Researcher: The target is nodulation protein S (NodS) from Rhodococcus, possibly only one domain of it.
Target sequence: MSRMPDDYFTQMYAQNPDPWGFDERWYEHRKRNLTAAILPRARFRHAFEPGCSIGNLTTVLAPRCDRLLATDIVDSALVSARSRLERTPHPDVTFIHWALGDPWPDATFDLIVLSEVCYYLEPHALPRVLDDVAEHLTIDGVLLAAHWRHPVSDYPTTGDEVHNILSQHQALTRTARYEDPDLLLETFAPVGTKPKSVATIEGLVA
Starting nanobody, numbered straight along the chain like the target: QVQLVETGGGLVQPGGSLRLSCTASGFTFTDNVMTWYRQAPGKQRELVAVITGSSSYKNYTDSVRGRFTISRDNTKNMVYLQMNSLKPEDTAVYYCNVYNDDSWGQGTQVTVSS

Here is the predicted structure of the unmutated complex.
Amino acid sequence: MSRMPDDYFTQMYAQNPDPWGFDERWYEHRKRNLTAAILPRARFRHAFEPGCSIGNLTTVLAPRCDRLLATDIVDSALVSARSRLERTPHPDVTFIHWALGDPWPDATFDLIVLSEVCYYLEPHALPRVLDDVAEHLTIDGVLLAAHWRHPVSDYPTTGDEVHNILSQHQALTRTARYEDPDLLLETFAPVGTKPKSVATIEGLVA
Amino acid sequence: QVQLVETGGGLVQPGGSLRLSCTASGFTFTDNVMTWYRQAPGKQRELVAVITGSSSYKNYTDSVRGRFTISRDNTKNMVYLQMNSLKPEDTAVYYCNVYNDDSWGQGTQVTVSS
């Protein structure tokens, strides 16, 4: 599996504990709110968040989950994420060292969140990773994908190419999309049952 | 127009096996996700299994996982459901379907009874 070298991220966090400005930037606060709002259910049984960094999105997801597995490859980021979550009541968040491309946990999830992680993979490797995603989603599962749209010269691919590959993947069907000049934010269901809209589930339409 | 013909149902004792077949026509078979559904009397139709065009992804409802296997033969435009360790709860009419399509065949009856 081809992906960005681990040393790229380790060196970045060694110089700055929040190199992306997750705590300070309105852009990041707004993105987390959008990410939470696009999810079609108020609560998930078992969620998986690869690339959790210092835990900013994790704190938004945790109240909506019975269990949440959050991962990153930068140990200092995981330490920060654990500390952040200790200040907030939540039932079950586990942090481990893991990245897309590693062998998957022996578990299934009704929510998988791929926020700002897929463009670190070579584009030819992404379809196989998405096969793994579909295989680890429950039949009623939701995949959320959120990616920065501007090219970054160090990255193997772009957010737009990632979401193009997602939209064409036969194992997944798109259920929602938000797009602006900076961000693509989409939800998908594994193919199988036809997903019901939120309004349909709540009886607001037939 | 999509046409689907299910065969291979029958009466079988608990613990037995059946292999269902579905012949498909009227669409580009290799490009399409195929599914098996079942409907027991008085119940809503429920998903049993799904397979993508390349067979790279397969999935099953929890009640049949480990007992049923979906497969396809793209040279013959056929999809199959191998059903092992059958239980009375598996009794239903079984249908194949093209994912996201409203066309249905007649189905094939599977009855699991002592």
């Amino acid at each position: 599996m081809s992906r960005m070298p681990d040393d790229y991220f380790t060196q970045m966090y060694a110089q700055n504990p929040d190199p992306w400005g997750f705590d300070e930037r309105w852009y990041e606060h707004r993105k987390r709110n959008l990410t939470a709002a696009i999810l079609p259910r108020a609560r998930f049984r078992h969620a998986f968040e690869p690339g959790c960094s210092i835990g900013n999105l994790t704190t938004v997801l945790a109240p909506r989950c019975d269990r949440l597995l959050a991962t990153d490859i930068v140990d200092s980021a995981l330490v920060s994420a654990r500390s952040r979550l200790e200040r907030t009541p939540h039932p079950d968040v586990t942090f481990i060292h893991w990245a897309l491309g590693d062998p998957w946990p022996d578990a299934t999830f009704d929510l998988i969140v791929l926020s700002e992680v897929c463009y670190y993979l070579e584009p030819h490797a992404l379809p196989r990773v998405l096969d793994d995603v579909a295989e680890h989603l429950t039949i009623d599962g939701v995949l959320l994908a959120a990616h920065w749209r501007h090219p970054v010269s160090d990255y193997p691919t772009t957010g737009d190419e990632v979401h193009n590959i997602l939209s064409q993947h036969q194992a997944l069907t798109r259920t929602a999309r938000y797009e602006d000049p900076d961000l693509l934010l989409e939800t998908f269901a594994p193919v199988g049952t036809k997903p019901k809209s939120v309004a349909t589930i709540e009886g607001l339409v037939a | 127009q999509v046409q689907l013909v299910e065969t291979g149902g029958g009466l079988v004792q608990p613990g037995g096996s059946l292999r269902l077949s579905c012949t498909a026509s009227g669409f580009t078979f290799t490009d399409n996700v195929m599914t098996w559904y079942r409907q027991a009397p008085g119940k809503q139709r429920e998903l049993v299994a799904v397979i993508t065009g390349s067979s790279s992804y397969k999935n099953y409802t929890d009640s049949v996982r480990g007992r049923f296997t979906i497969s396809r033969d793209n040279t013959k435009n056929m999809v199959y459901l191998q059903m092992n360790s059958l239980k009375p709860e598996d009794t239903a009419v079984y249908y194949c379907n093209v994912y996201n399509d409203d066309s249905w065949g007649q189905g094939t009856q599977v009855t699991v009874s002592s």
Structures and binding effects alike are computed, the effects by scoring the interface in a structure prediction model's output, and none of it is measured.

Researcher: The first variant pairs N32→E in CDR1 with T52→Y in CDR2. In the starting design, N32 only grazes the target's Q170, while T52 packs against the target's Q170 and A171. With both edits, would the binder hold the target more firmly?

Modeller: No, far less firmly, by prediction. Neither new side chain settles into a position the model trusts. E32 brings a negative charge and Y52 much more bulk, but the edits come together, so the blame can't be divided. The start remains the current lead.

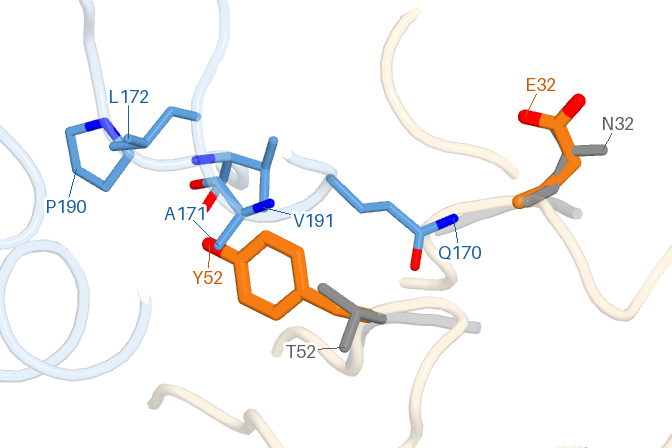
N32→E and T52→Y laid onto the earlier design's pose, with old side chains gray, new ones orange, and target residues including Q170, A171 and V191 blue. These views use one predicted model apiece and draw its polar contacts as dashes; some don't hold up in repeat predictions, and the text doesn't count them.

Researcher: Take T52→W alone, then. The threonine is the same one, resting on the target's Q170 and A171. If this edit were made, would binding suffer?

Modeller: Yes, the predicted loss is large. W52 has no reliably modelled position. Since this edit stands alone, the likely reason is size: a large aromatic ring replaces a small side chain. The current lead is unchanged.

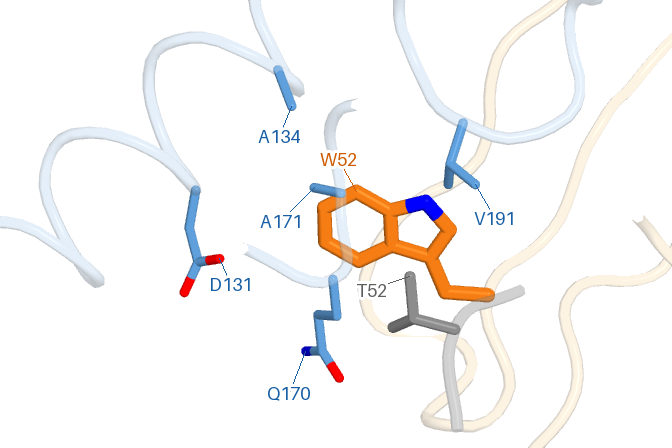
T52→W, shown with the target's D131, A134, Q170, A171 and V191.

Researcher: Now CDR3. Y99 lies against V191 and G192 in a loop of the target. Is Y99→V favourable or unfavourable for binding?

Modeller: Neither; it is predicted to be neutral. V99 keeps V191 but gives up G192, and the binder's V50 loses its packing on both. The smaller side chain probably covers less surface, though that alone would suggest a loss, so the contacts don't fully explain the level result. The edit is not carried forward.

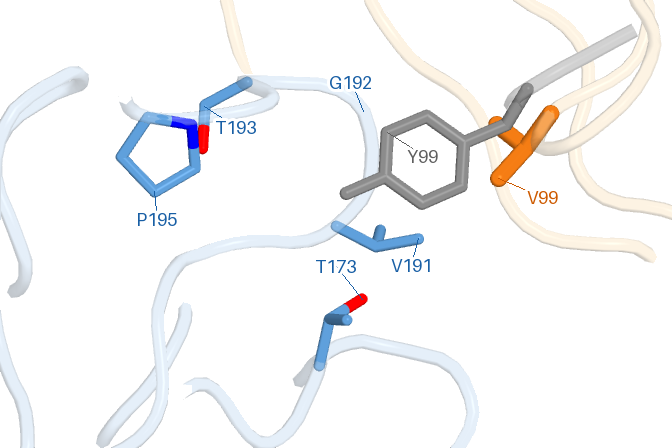
Y99→V in the starting design, beside the target's V191, G192 and T193.

Researcher: Back to CDR2. G53 has no side chain, and its backbone hydrogen-bonds to the target's Q170. Would G53→P make the binder hold on more firmly?

Modeller: Yes, more firmly, by prediction, and the gain is plain. P53 packs on Q170 in place of the backbone bond. Elsewhere, D31 loses its own backbone bond to Q170 and V33 stops touching that residue. The gain may come from the compact nonpolar ring that glycine lacks. G53→P is carried forward, and the design with it becomes the current lead.

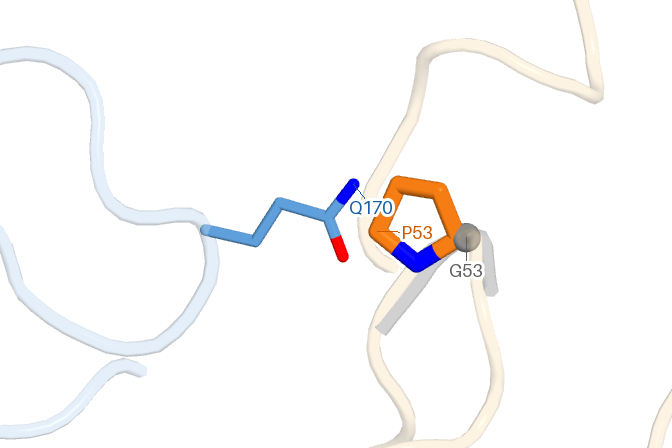
G53→P against the target's Q170.

Researcher: P53 now packs on the target's Q170. If P53→L were made, would binding suffer?

Modeller: Yes, it is predicted to weaken plainly. L53 finds no lasting contact with the target, T52 lets go of Q170 and A171, and V33 lets go of V191. N59 gains a side-chain hydrogen bond to the backbone of the target's L137, and Y99 reaches T193, but these don't compensate. Leucine is nonpolar too, so greasiness alone is evidently not enough here; its larger, looser shape may be the problem. P53 stays.

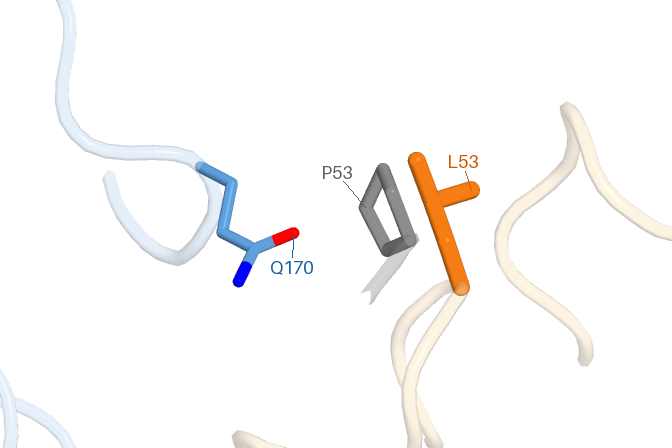
P53→L near the target's Q170.

Researcher: Y57, also in CDR2, touches A134 and E135 on a target helix, plus A171 and V191 in loops. Is Y57→F favourable or unfavourable?

Modeller: Unfavourable, and strongly so in the prediction. Yet F57 packs on exactly the same four target residues, so the contacts don't explain the drop. The only chemical difference is the lost hydroxyl, which makes its polarity a possible but unproven reason. The current lead keeps Y57.

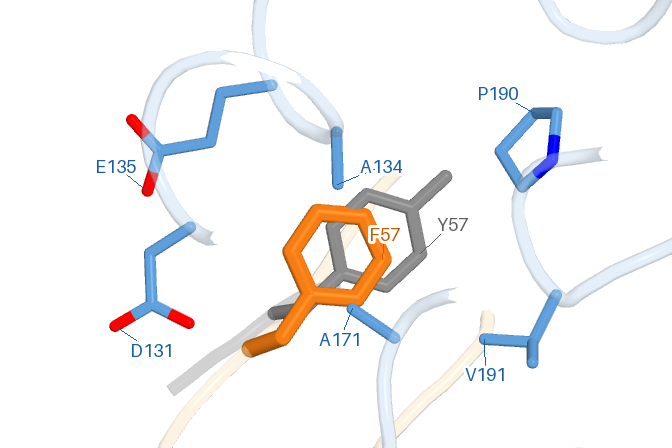
Y57→F among the target's A134, E135, A171 and V191.

Researcher: S54 sits next to P53 and just brushes the target's Q170. Had the variant S54→F been chosen, would the grip be firmer?

Modeller: No, less firm, by a plain margin in the prediction. F54 makes no stable contact with the target. P53 loses Q170 and T52 loses A171, while N59 gains a bond to the backbone of L137 and Y99 gains packing on T193. The bulky aromatic ring probably disturbs its neighbours without earning a contact of its own. The lead doesn't change.

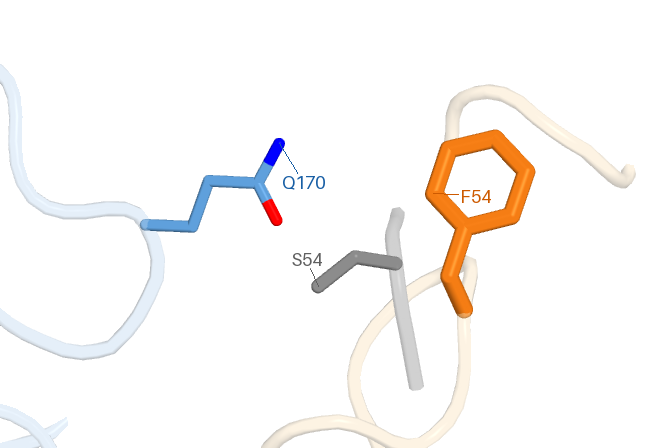
S54→F near the target's Q170.

Researcher: Let me retry Y99→V, this time with P53 in place. Y99 again packs on the target's V191 and G192. Would binding suffer?

Modeller: No, binding is predicted to improve plainly. The whole pose shifts. V99 rests on G192; Y57 gains packing on P190 and a side-chain bond to the backbone of A134; and N59 bonds to the backbone of L137. In exchange, V50 loses V191 and G192, and L47 loses G192. A smaller residue at 99 may permit the shift, but the same edit was neutral before P53, so its value depends on the surroundings. Y99→V joins the current lead.

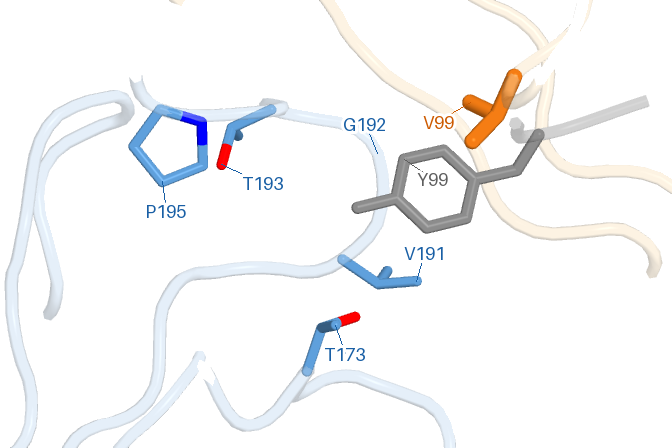
Y99→V in the design carrying P53, beside the target's V191, G192 and T193.

Researcher: The next variant makes two edits, S56→F and Y57→V. S56 barely reaches the target's E135. Y57 packs on A134, E135, A171, P190 and V191, and its side chain bonds to the backbone of A134. Is the pair favourable or unfavourable?

Modeller: Favourable, with a plain predicted gain. F56 still makes only marginal contact with E135. V57 touches D131, E135 and A171, a smaller set than before. Around them, K58's backbone bonds to E135, T52 packs on A171 and P53 packs on Q170. The smaller V57 may let those neighbours come closer, but no variant separates the two edits, so neither gets the credit. Both are carried into the current lead.

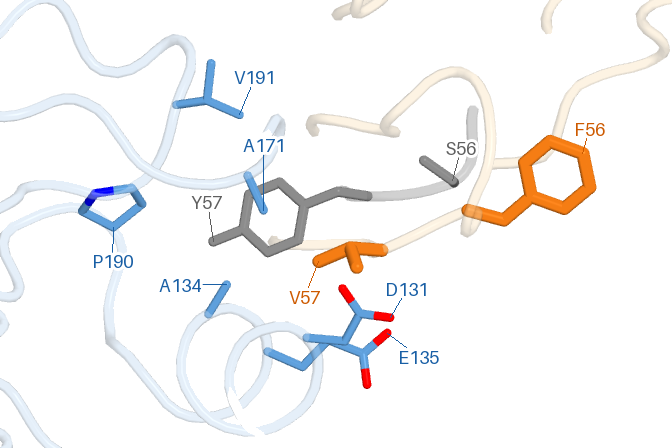
S56→F and Y57→V near the target's D131, E135 and A171.

Researcher: V33, in CDR1, packs on the target's V191. Would V33→I give a firmer hold?

Modeller: No, far less firm, according to the prediction. I33 still packs on V191, so the contacts don't account for the loss. Isoleucine is slightly larger, and there may be no room for the extra bulk. V33 stays.

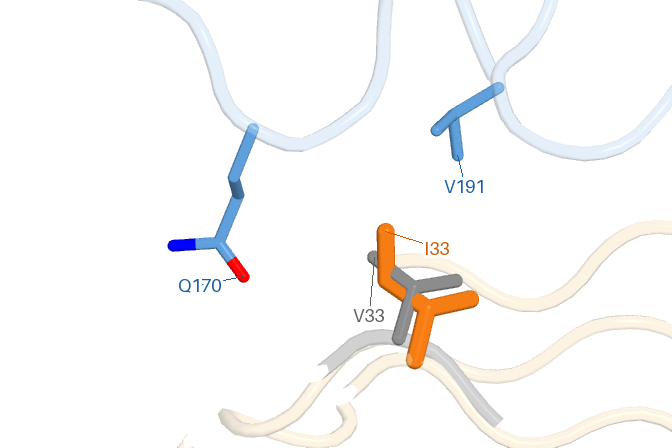
V33→I against the target's V191 and Q170.

Researcher: K58's backbone hydrogen-bonds to the target's E135. If K58→Y were made, would binding suffer?

Modeller: Yes, with a large predicted loss. The model gives no dependable placement for Y58. Tyrosine also removes a positive charge close to the acidic E135, which may contribute. The lead keeps K58.

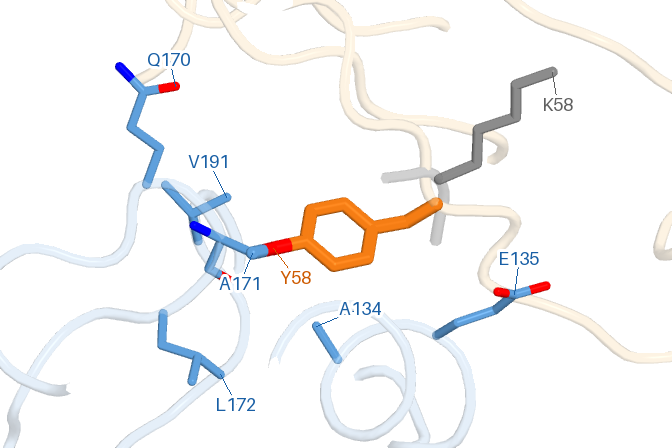
K58→Y near the target's E135, A134 and A171.

Researcher: Next, V57→R together with N59→T. V57 packs on the target's D131, E135 and A171. N59's side chain bonds to the backbone of A134 and L137, and it also packs on I139. Favourable or unfavourable?

Modeller: Strongly unfavourable, by prediction. Neither R57 nor T59 can be placed with confidence. Arginine's positive charge might have been expected to suit D131 and E135, but any such attraction doesn't rescue the pair. The edits arrive together, so their shares are unknown. The current lead stands.

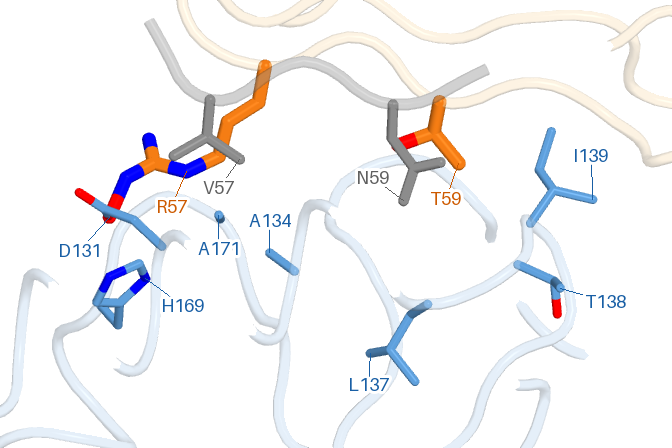
V57→R and N59→T among the target's D131, A134, L137 and I139.

Researcher: T52 again, packing on the target's Q170 and A171. Would T52→E hold more firmly?

Modeller: No, much less firmly in the prediction, and E52's position is unreliable. Glutamate is both larger and negatively charged, and either change could hurt where a small side chain fits. T52 remains.

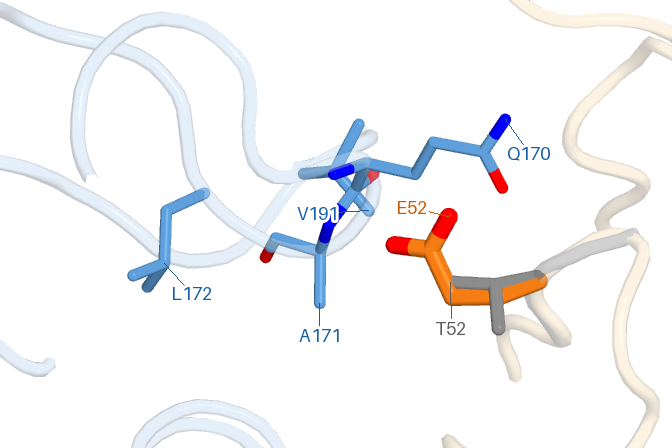
T52→E laid onto the earlier design's pose, with the target's Q170, A171 and V191.

Researcher: With N59→K alone, the asparagine's bonds to the backbone of the target's A134 and L137 and its packing on I139 are all at stake. Would binding suffer?

Modeller: Yes, severely, as predicted. K59 keeps both bonds and adds one to the backbone of E135, but it loses I139. L47 loses I139 as well, and R65 loses T108. D31 regains its backbone bond to Q170, to no overall benefit. The longer, charged side chain probably fits less well than the compact asparagine. The lead is unchanged.

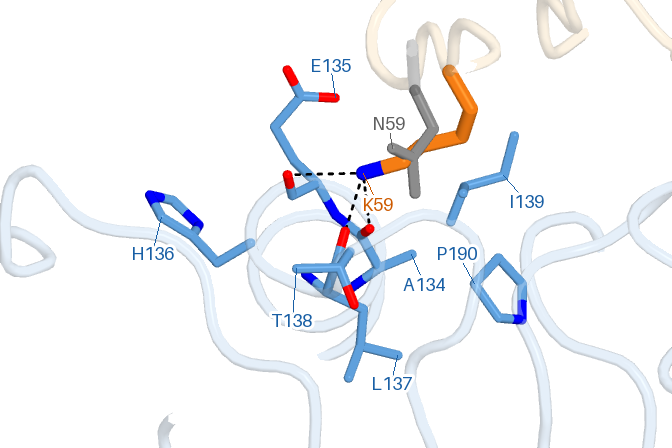
N59→K near the target's A134, E135, L137 and I139.

Researcher: V57 packs on the target's D131, E135 and A171. Is V57→L favourable or unfavourable?

Modeller: Unfavourable, with a large predicted drop. L57 swaps D131 for A134. Nearby, T52 loses A171, P53 loses Q170 and K58 loses its backbone bond to E135. Leucine's extra size may push these neighbours away. V57 stays.

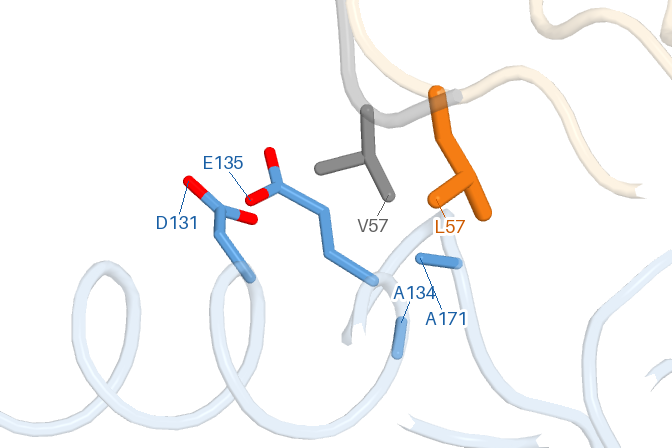
V57→L among the target's D131, A134, E135 and A171.

Researcher: N59→A takes away the side chain that bonds to the backbone of the target's A134 and L137. Would the binder hold more firmly?

Modeller: No, far less firmly, by prediction. A59 has no trustworthy position. Alanine can't form those side-chain hydrogen bonds, which is the likely reason. N59 is retained.

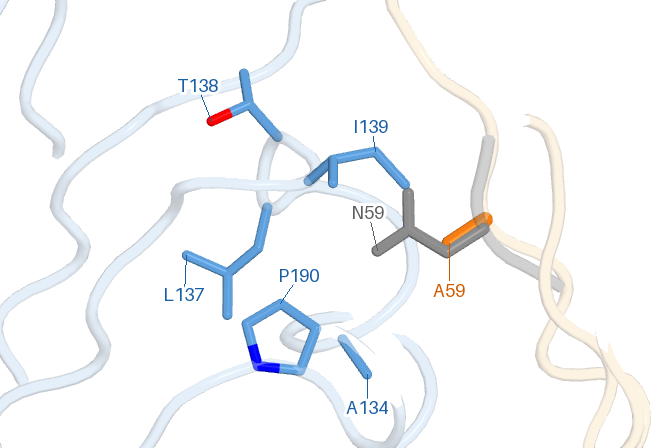
N59→A near the target's A134, L137 and I139.

Researcher: And N59→R, where the same two backbone bonds and the packing on I139 are in play? Would binding suffer?

Modeller: Yes, a large loss is predicted. R59 bonds to the backbone of A134, L137 and T138 and packs on P190, but gives up I139. As with lysine, more bonds don't help, and the long charged side chain is the probable burden. The current lead holds.

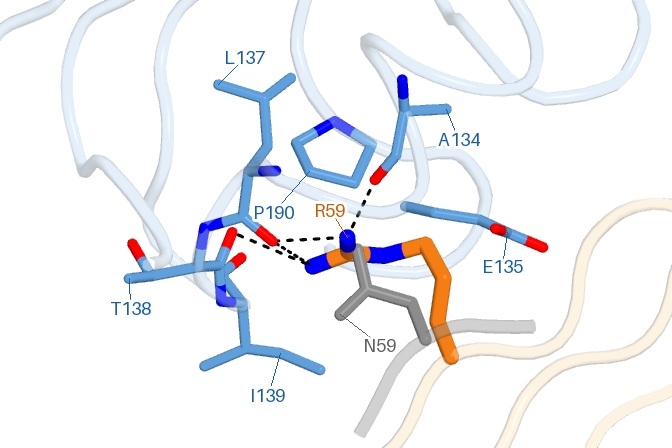
N59→R near the target's A134, L137, T138 and P190.

Researcher: The last variant combines V33→A and V57→M. V33 packs on the target's V191, and V57 on D131, E135 and A171. Favourable or unfavourable?

Modeller: Strongly unfavourable in the prediction. Neither A33 nor M57 has a credible modelled position. One side chain shrinks and the other grows, so both fits may suffer, but the variant can't say which matters more.

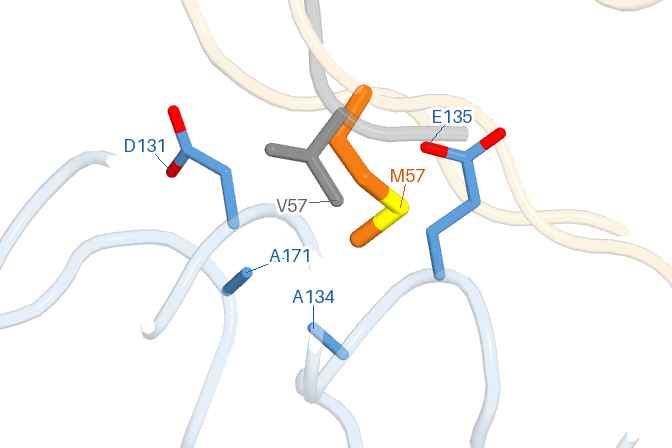
V57→M, from the variant that also carries V33→A, near the target's D131, A134, E135 and A171.

Researcher: Which design is best at the end?

Modeller: The lead carrying G53→P, S56→F, Y57→V and Y99→V. It is predicted to bind far better than the start, through a confidently modelled interface.
Final design: QVQLVETGGGLVQPGGSLRLSCTASGFTFTDNVMTWYRQAPGKQRELVAVITPSSFVKNYTDSVRGRFTISRDNTKNMVYLQMNSLKPEDTAVYYCNVVNDDSWGQGTQVTVSS

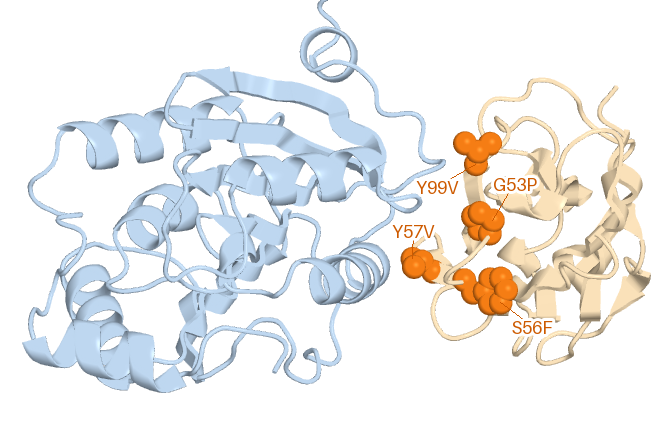
The whole final complex, with the target pale blue, the binder pale orange and the changed side chains as orange spheres.

Researcher: So what does this target want from a binder?

Modeller: The predictions favor a closely fitted CDR2 set against the helix around D131 to E135 and the loops around L137 to I139 and Q170 to A171.

Position 59 needs asparagine: its side chain bonds to the target's backbone while staying compact. Alanine loses those bonds, and lysine and arginine keep them yet still fare badly. Position 52 favors small threonine; tryptophan and glutamate fail alone, and tyrosine fails alongside another edit. Position 53 favors proline over both glycine and leucine, resting on Q170.

At 57, valine works in the final setting, though its gain came together with F56. Leucine fails there, as do arginine and methionine in paired variants. Tyrosine served the earlier designs, where phenylalanine did not. K58 is best kept, with its backbone bonded to E135. V33 should stay valine against V191, since even isoleucine is costly. At 99, valine helps only once P53 is present.

What to avoid is extra bulk at 52, 54 or 57, long charged side chains at 59, and judging an edit by its number of contacts alone.